# Side-chain swaps in a minibinder for a red algal ADF-H domain

The starting design is a 73-residue minibinder that rests its first helix against an ADF-H domain-containing protein from Rhodophyta.

Target sequence, possibly one domain of the full protein: MASGIAIADKCVEAYKALSKREYGSIILKINDDMSEVGVDKCMPPSAGDLETEWKNLVSGLPENGCRYIISDFSWKETPTVTKSKIIMILWSAEYAPVRHRTVYAASKESVATKMAVQKSIQAVELEDIAYLAIKRDVTK

Starting binder: SRLERLKERFRFLRIRINNLHIEIYILEEELAAASSPGERARLRAAIEARMRQLRYAKASLREVEREIRELEQ

The predicted pose of the binder on its target:
């Protein structure tokens, strides 16, 4: 089901910055009146430990809410080779209002298409998006 | 490992339960807007089917959770 919710131009601008590695991740949020997807936060590219920085990012997700995370997710293929993949996570916390979860689910495909993501993941709790769990998914 | 497969199934079931809640919510909104007795009967049956799936998924989740705890002892 398509929701008809608009994707703000700022989201496309943030994605372009992400694709140029000016950001490492961006977090999108549907506004309170459910009319538009906007930018919630933009995070700098990783400058340190990939797993620790990922843990810090996801620890800020709302326990009672939903978000889209678009990330240039990075991992070490070998000690000297770092690879990355642009992924989308639908954060749909178990205790988020069902109406919010419904709207984010309905808009997911439109956002994924607009952001040209390579892989989509749904998460309802933090263990679903632990660094090693995502690394396992993207390296299959 | 068996533990890793159980954890993947636990994650799958939690996501399925979330999606079933979403489906039921949509069907309930459709029922609230429907006036035809035939359409209302169809929607009630669809909701009941999802409620059965939800109960089964929740029972399965409890079983998987128990098995994980036993292996982690």
């Amino acid at each position: 089901m398509a929701s008809g919710i608009a994707i703000a131009d700022k989201c496309v601008e943030a994605y372009k910055a992400l694709s140029k590695r000016e950001y490492g991740s961006i977090i999108l949020k549907i506004n309170d009146d459910m009319s538009e997807v906007g930018v919630d936060k933009c995070m700098p590219p990783s400058a340190g430990d990939l797993e620790t920085e990922w843990k810090n990012l996801v620890s800020g997700l709302p326990e009672n809410g939903c978000r889209y995370i678009i990330s240039d997710f990075s991992w070490k293929e070998t000690p000297t080779v770092t690879k990355s993949k642009i992924i989308m996570i639908l954060w749909s916390a178990e205790y988020a209002p069902v109406r919010h979860r419904t709207v984010y689910a309905a808009s997911k495909e439109s956002v994924a298409t607009k952001m040209a993501v390579q892989k989509s993941i749904q998460a309802v709790e933090l263990e679903d998006i632990a660094y090693l769990a995502i690394k396992r998914d993207v390296t299959k | 490992s068996r533990l890793e497969r159980l954890k993947e199934r636990f994650r799958f079931l939690r996501i399925r339960i979330n999606n079933l809640h979403i489906e039921i919510y949509i069907l309930e909104e459709e029922l609230a807007a429907a006036s035809s007795p035939g359409e209302r009967a169809r929607l009630r049956a669809a909701i009941e089917a999802r409620m059965r799936q939800l109960r089964y998924a929740k029972a399965s989740l409890r079983e998987v959770e128990r098995e994980i705890r036993e292996l982690e002892q």

Every structure and binding outcome described here comes from calculation, not from experiment.

At one end of the interface, binder R11 forms a salt bridge with target D128, and binder R14 pairs with target E94 and E125. In the middle, binder I15 and N19 meet target Q122 on a strand, while binder N18 reaches target R101 and V124. Farther along, binder I22, Y25 and I26 lie against the target helix carrying V98, R99, R101 and T102.

Each candidate is compared with the reference, the best design up to that point.

## N18Q

The N18Q swap comes out ahead in the prediction. Binder N18 hydrogen-bonds to target R101 and rests against target V124. Glutamine instead hydrogen-bonds to target Q122 and S92, including the S92 backbone, while lying against R101 and V124. Its extra methylene probably carries the amide to more distant partners. Although binder R11 loses its hydrogen bond to the target Q122 backbone, this candidate becomes the reference.

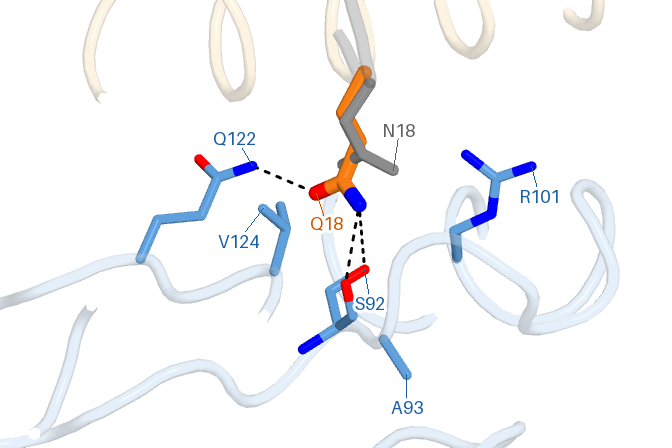
N18Q is shown with the old side chain gray, the new one orange, and target S92, R101, Q122 and V124 blue. Only one of the repeated predictions is pictured each time, with dashes for its possible hydrogen bonds; the text follows the consensus of the predictions, so the two can differ.

## N19L, I22S and I26L

Together, N19L, I22S and I26L are strongly disfavored by the calculation. In the reference, binder N19 hydrogen-bonds to target Q122, and both isoleucines lean on target T102. The candidate cannot be placed reliably, so its contacts are unknown. Losing a polar group at 19 or nonpolar bulk at 22 could be responsible, but the effects cannot be separated. None of the swaps is kept.

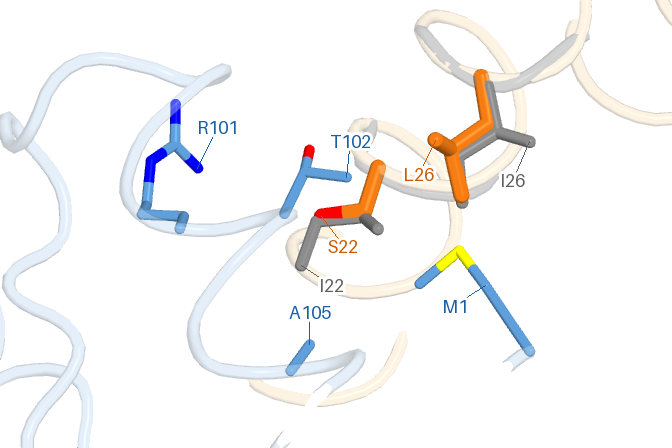
I22S and I26L are overlaid on the earlier pose beside target M1, R101, T102 and A105.

## Q18E

With Q18E, the candidate falls far behind in the prediction. No dependable binding arrangement emerges. Glutamate has nearly the shape of glutamine, but it is charged and its side chain cannot donate a hydrogen bond. That may suit the site around target S92 and Q122 poorly, even with the positive target R101 nearby. Binder Q18 stays.

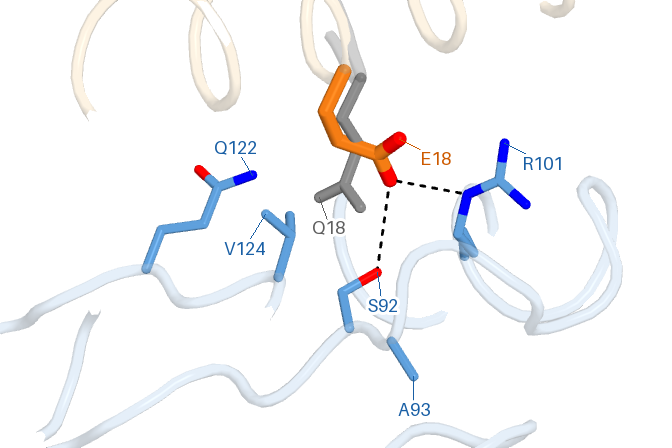
Q18E appears among target S92, R101, Q122 and V124.

## I26F

I26F is predicted to impair binding. Binder I26 contacts target M1 and T102, whereas phenylalanine keeps T102 and trades M1 for A106. Elsewhere, binder R11 gains contact with target E127, and binder I22 with target A105. These additions do not explain the setback, and they show that extra contacts need not mean a better fit. The reference keeps I26.

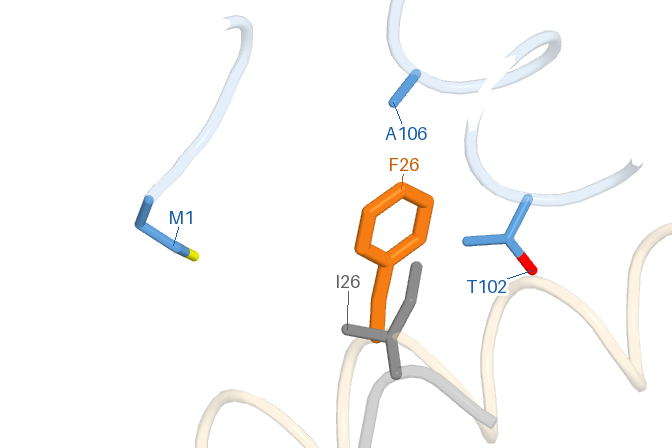
I26F is drawn beside target M1, T102 and A106.

## Q18V

The Q18V candidate is far inferior by the score. Its position on the target is uncertain. Valine is short, branched and nonpolar, so a likely cost is the hydrogen bonding that glutamine offers target S92 and Q122. The swap is dropped.

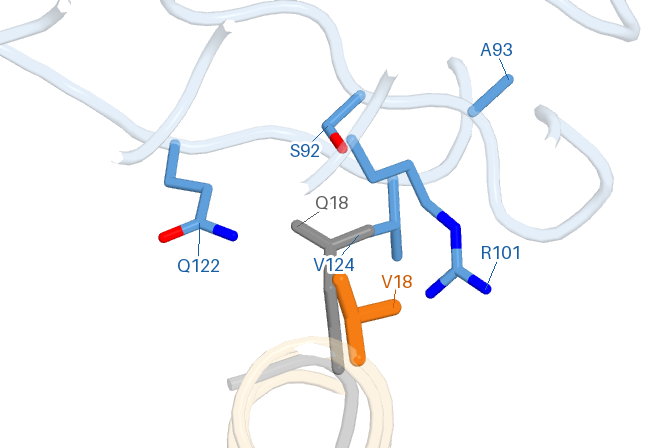
Target S92, R101, Q122 and V124 surround Q18V.

## Q18N, I26T and A34S

Combining Q18N, I26T and A34S puts the candidate behind in the prediction. Back at binder position 18, asparagine hydrogen-bonds to target S92 and R101 but misses Q122 and the S92 backbone. Binder T26 only grazes target T102, where isoleucine rests against both T102 and M1. Binder position 34, in a loop, has no lasting target contact either way, and binder I22 picks up target A105. Shorter reach at 18 and looser packing at 26 are both plausible causes. The reference stands.

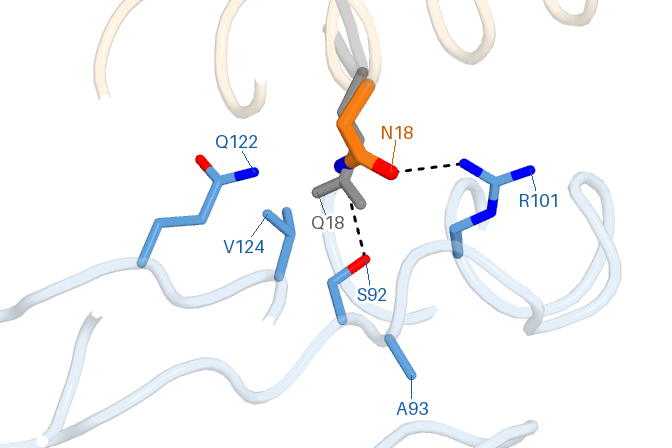
Q18N is shown with target S92, R101, Q122 and V124.

## Q18S

Q18S is disfavored by the calculation. Serine hydrogen-bonds to target R101, but gives up glutamine's bonds to target S92 and Q122 and its packing against R101 and V124. Polarity alone seems insufficient when the side chain is too small to span the site. Glutamine is retained.

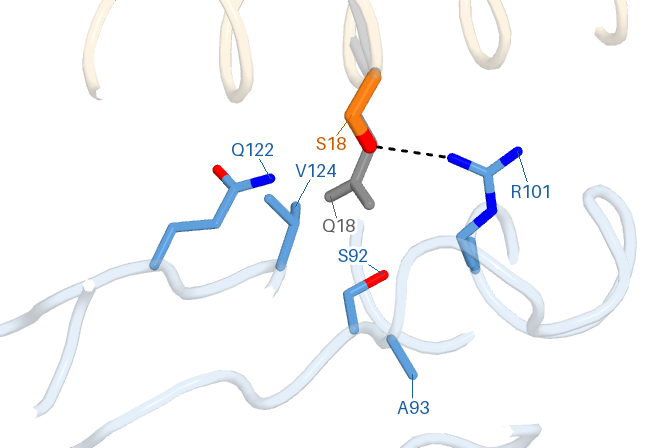
Q18S sits near target S92, R101, Q122 and V124.

## N19S

The N19S swap is predicted to impair binding severely. Binder N19 hydrogen-bonds to target Q122, and with serine the calculation finds no trustworthy placement for the binder. The shorter side chain may fail to reach that partner, though there are no reliable contacts to confirm this. N19 remains in the reference.

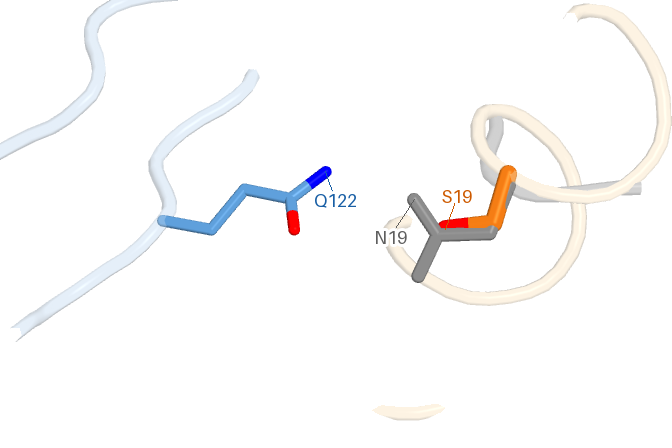
N19S is superimposed on the earlier pose next to target Q122.

## R11Q

By the score, R11Q is inferior to the reference. Binder R11 lies against target D128, which glutamine scarcely reaches. With target E125 and E127 also nearby, a long, positive side chain probably suits this acidic patch better than a shorter, neutral one. Arginine stays.

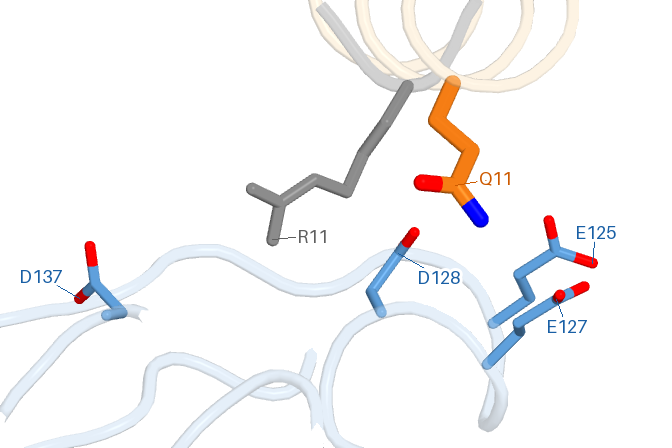
R11Q is drawn with target E125, E127, D128 and D137.

## H21E

H21E is predicted to improve binding. Binder H21 only brushes target V98 and R101, while glutamate forms a salt bridge with R101. The gain likely comes from giving a marginal position a complementary charge. Compare Q18E: glutamate near the same arginine fares very differently one helical turn away, where it displaces a well-connected residue. E21 joins Q18 in the reference.

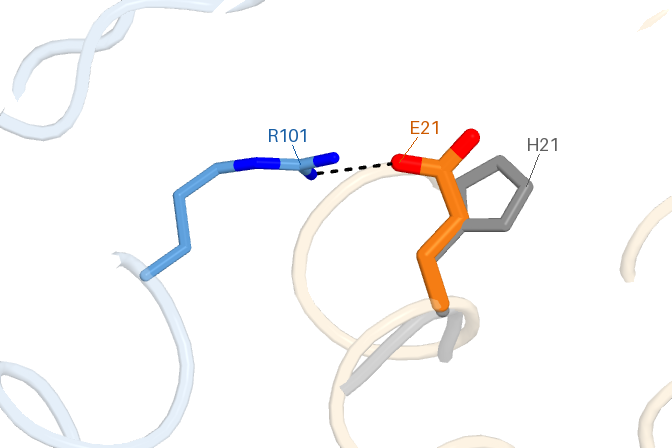
H21E is shown next to target R101.

## Q18H

Q18H comes out far behind in the prediction. Histidine hydrogen-bonds to target S92 and R101 and packs against both, as well as V124. Binder I15 also gains contact with target V124. Glutamine's bonds to target Q122 and the S92 backbone are gone, however, suggesting that the rigid ring is a poor substitute among these neighbors. The reference is unchanged.

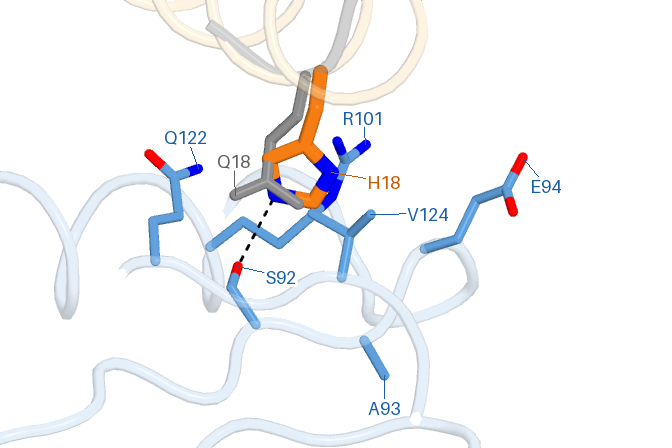
Q18H appears with target S92, E94, R101, Q122 and V124.

## F10S

The calculation favors F10S. Binder F10 makes only glancing contact with target E125, and serine has no persistent target contact, so the contacts do not explain the gain. Removing a large nonpolar ring from beside an acidic surface may help. S10 is carried forward with Q18 and E21.

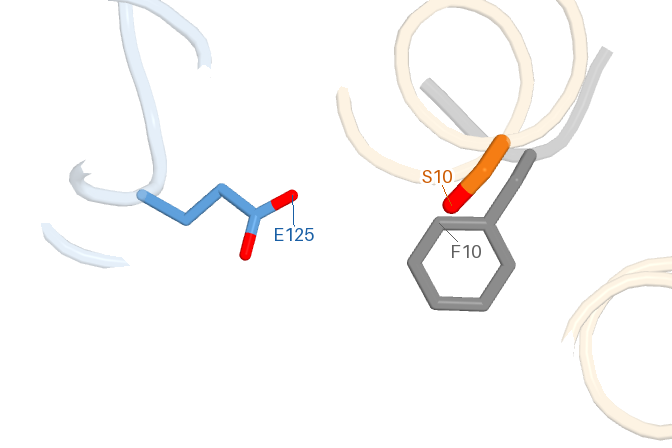
F10S is drawn beside target E125.

## Q18H with S10 in place

Made in the updated reference, Q18H is again far inferior by the score. Histidine hydrogen-bonds to target S92 and R101 as before, without glutamine's links to Q122 and the S92 backbone. This time binder R14 also loses its salt bridge with target E94. Serine at binder position 10 does not rescue the swap, and Q18 stays.

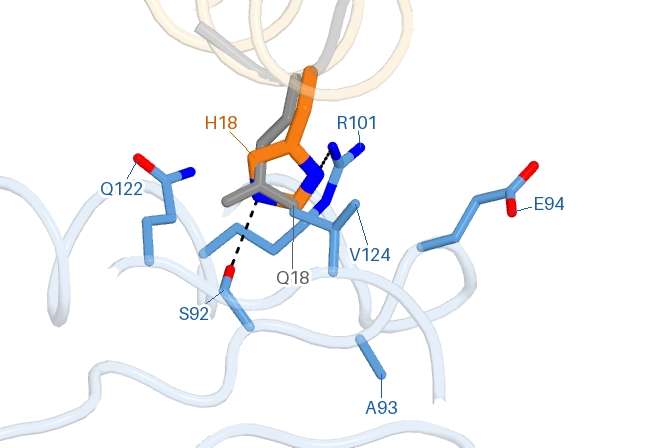
Q18H is shown among target S92, E94, R101, Q122 and V124.

## K7E, R14L and I15S

The candidate carrying K7E, R14L and I15S is heavily disfavored by the calculation. It has no well-defined placement. In the reference, binder K7 skims target E127, binder R14 forms salt bridges with target E94 and E125, and binder I15 covers target Q122 and V124. The swaps remove positive charges near an acidic patch, add a negative one and shrink a packing residue. Any of these could contribute, and all are discarded.

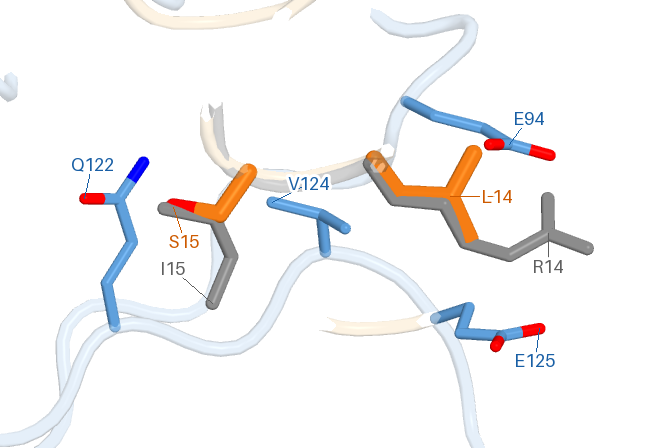
R14L and I15S are laid onto the earlier pose with target E94, Q122, V124 and E125.

## S10R

S10R comes out about level in the prediction. Where serine has no stable partner, arginine forms a salt bridge with target E127. Meanwhile binder R14 loses its bridge to target E94, so the changes may cancel. The reference keeps S10.

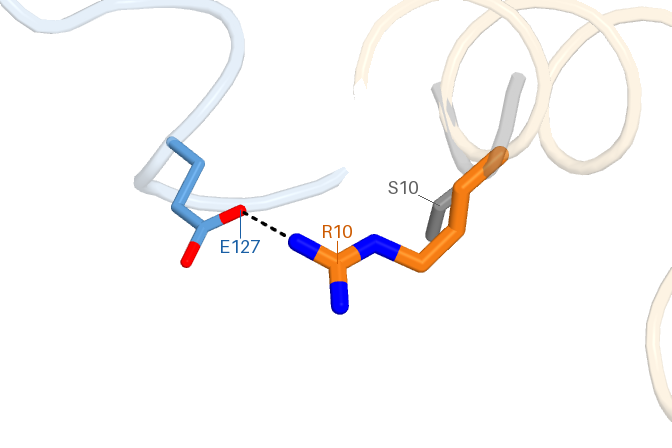
S10R appears beside target E127.

## I15H, Q18H and N19D

Made together, I15H, Q18H and N19D are superior by the score. Binder H15 preserves isoleucine's packing against target Q122 and V124, extends it to D128, and hydrogen-bonds to Q122 and D128. Binder H18 hydrogen-bonds to target S92 and lies against S92, R101 and V124, without glutamine's bonds to Q122 and the S92 backbone. Binder D19 maintains asparagine's hydrogen bond to target Q122, while binder R11 loses a salt bridge with target D128.

Since Q18H alone falls far behind on this same reference, its companions evidently matter. The new polar contacts of binder H15 may compensate for those lost at 18, but neither I15H nor N19D is tested alone, so the credit belongs to the group. All three are kept.

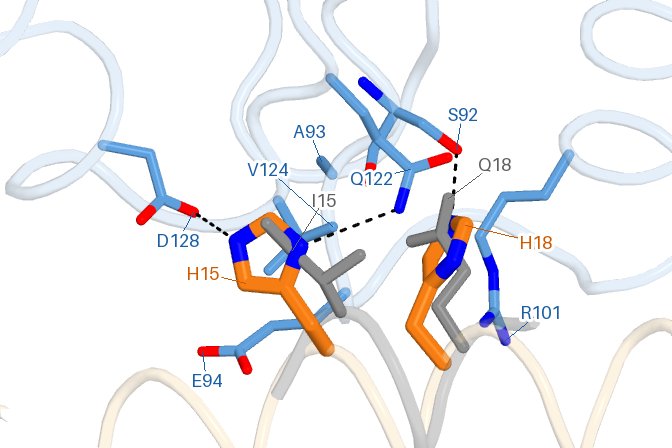
Q18H and I15H are shown with target S92, R101, Q122, V124 and D128.

## The resulting design

The best design overall: SRLERLKERSRFLRHRIHDLEIEIYILEEELAAASSPGERARLRAAIEARMRQLRYAKASLREVEREIRELEQ

It carries F10S, I15H, N18H, N19D and H21E relative to the start. It comes out far ahead of the starting design in the prediction, and its interface is modelled with confidence.

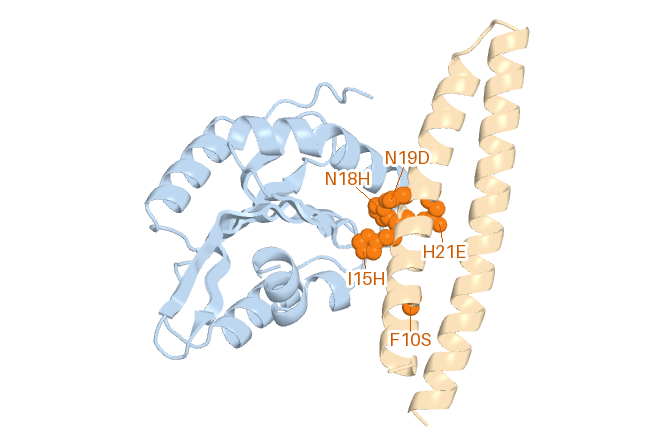
The whole final complex shows the target in pale blue, the binder in pale orange, and side chains that differ from the start as orange spheres.

## What this target wants from a binder

The predictions favor a helix whose charges complement the target's: binder R14 facing target E94 and E125, and binder E21 facing target R101. Arginine is preferred to glutamine at binder position 11, although its salt bridge is absent from the final design. At the peripheral position 10, serine does better than phenylalanine, and arginine adds no clear benefit.

In the center, the predictions favor side chains that combine packing with hydrogen bonds around target S92, Q122, V124 and D128. Binder positions 15, 18 and 19 are best treated as a unit. With I15 and N19, glutamine leads the residues tried at 18, yet H15, H18 and D19 together do better still. At the far end, binder I22, Y25 and I26 supply largely nonpolar packing around target T102, though Y25 is never varied.

The calculations argue against small or acidic residues at binder position 18, histidine there on its own, serine at 19 and phenylalanine at 26. They also disfavor combinations that strip the charge from 14 and the bulk from 15, or that shrink 22 while making 19 nonpolar, although each swap's share in those losses is unknown.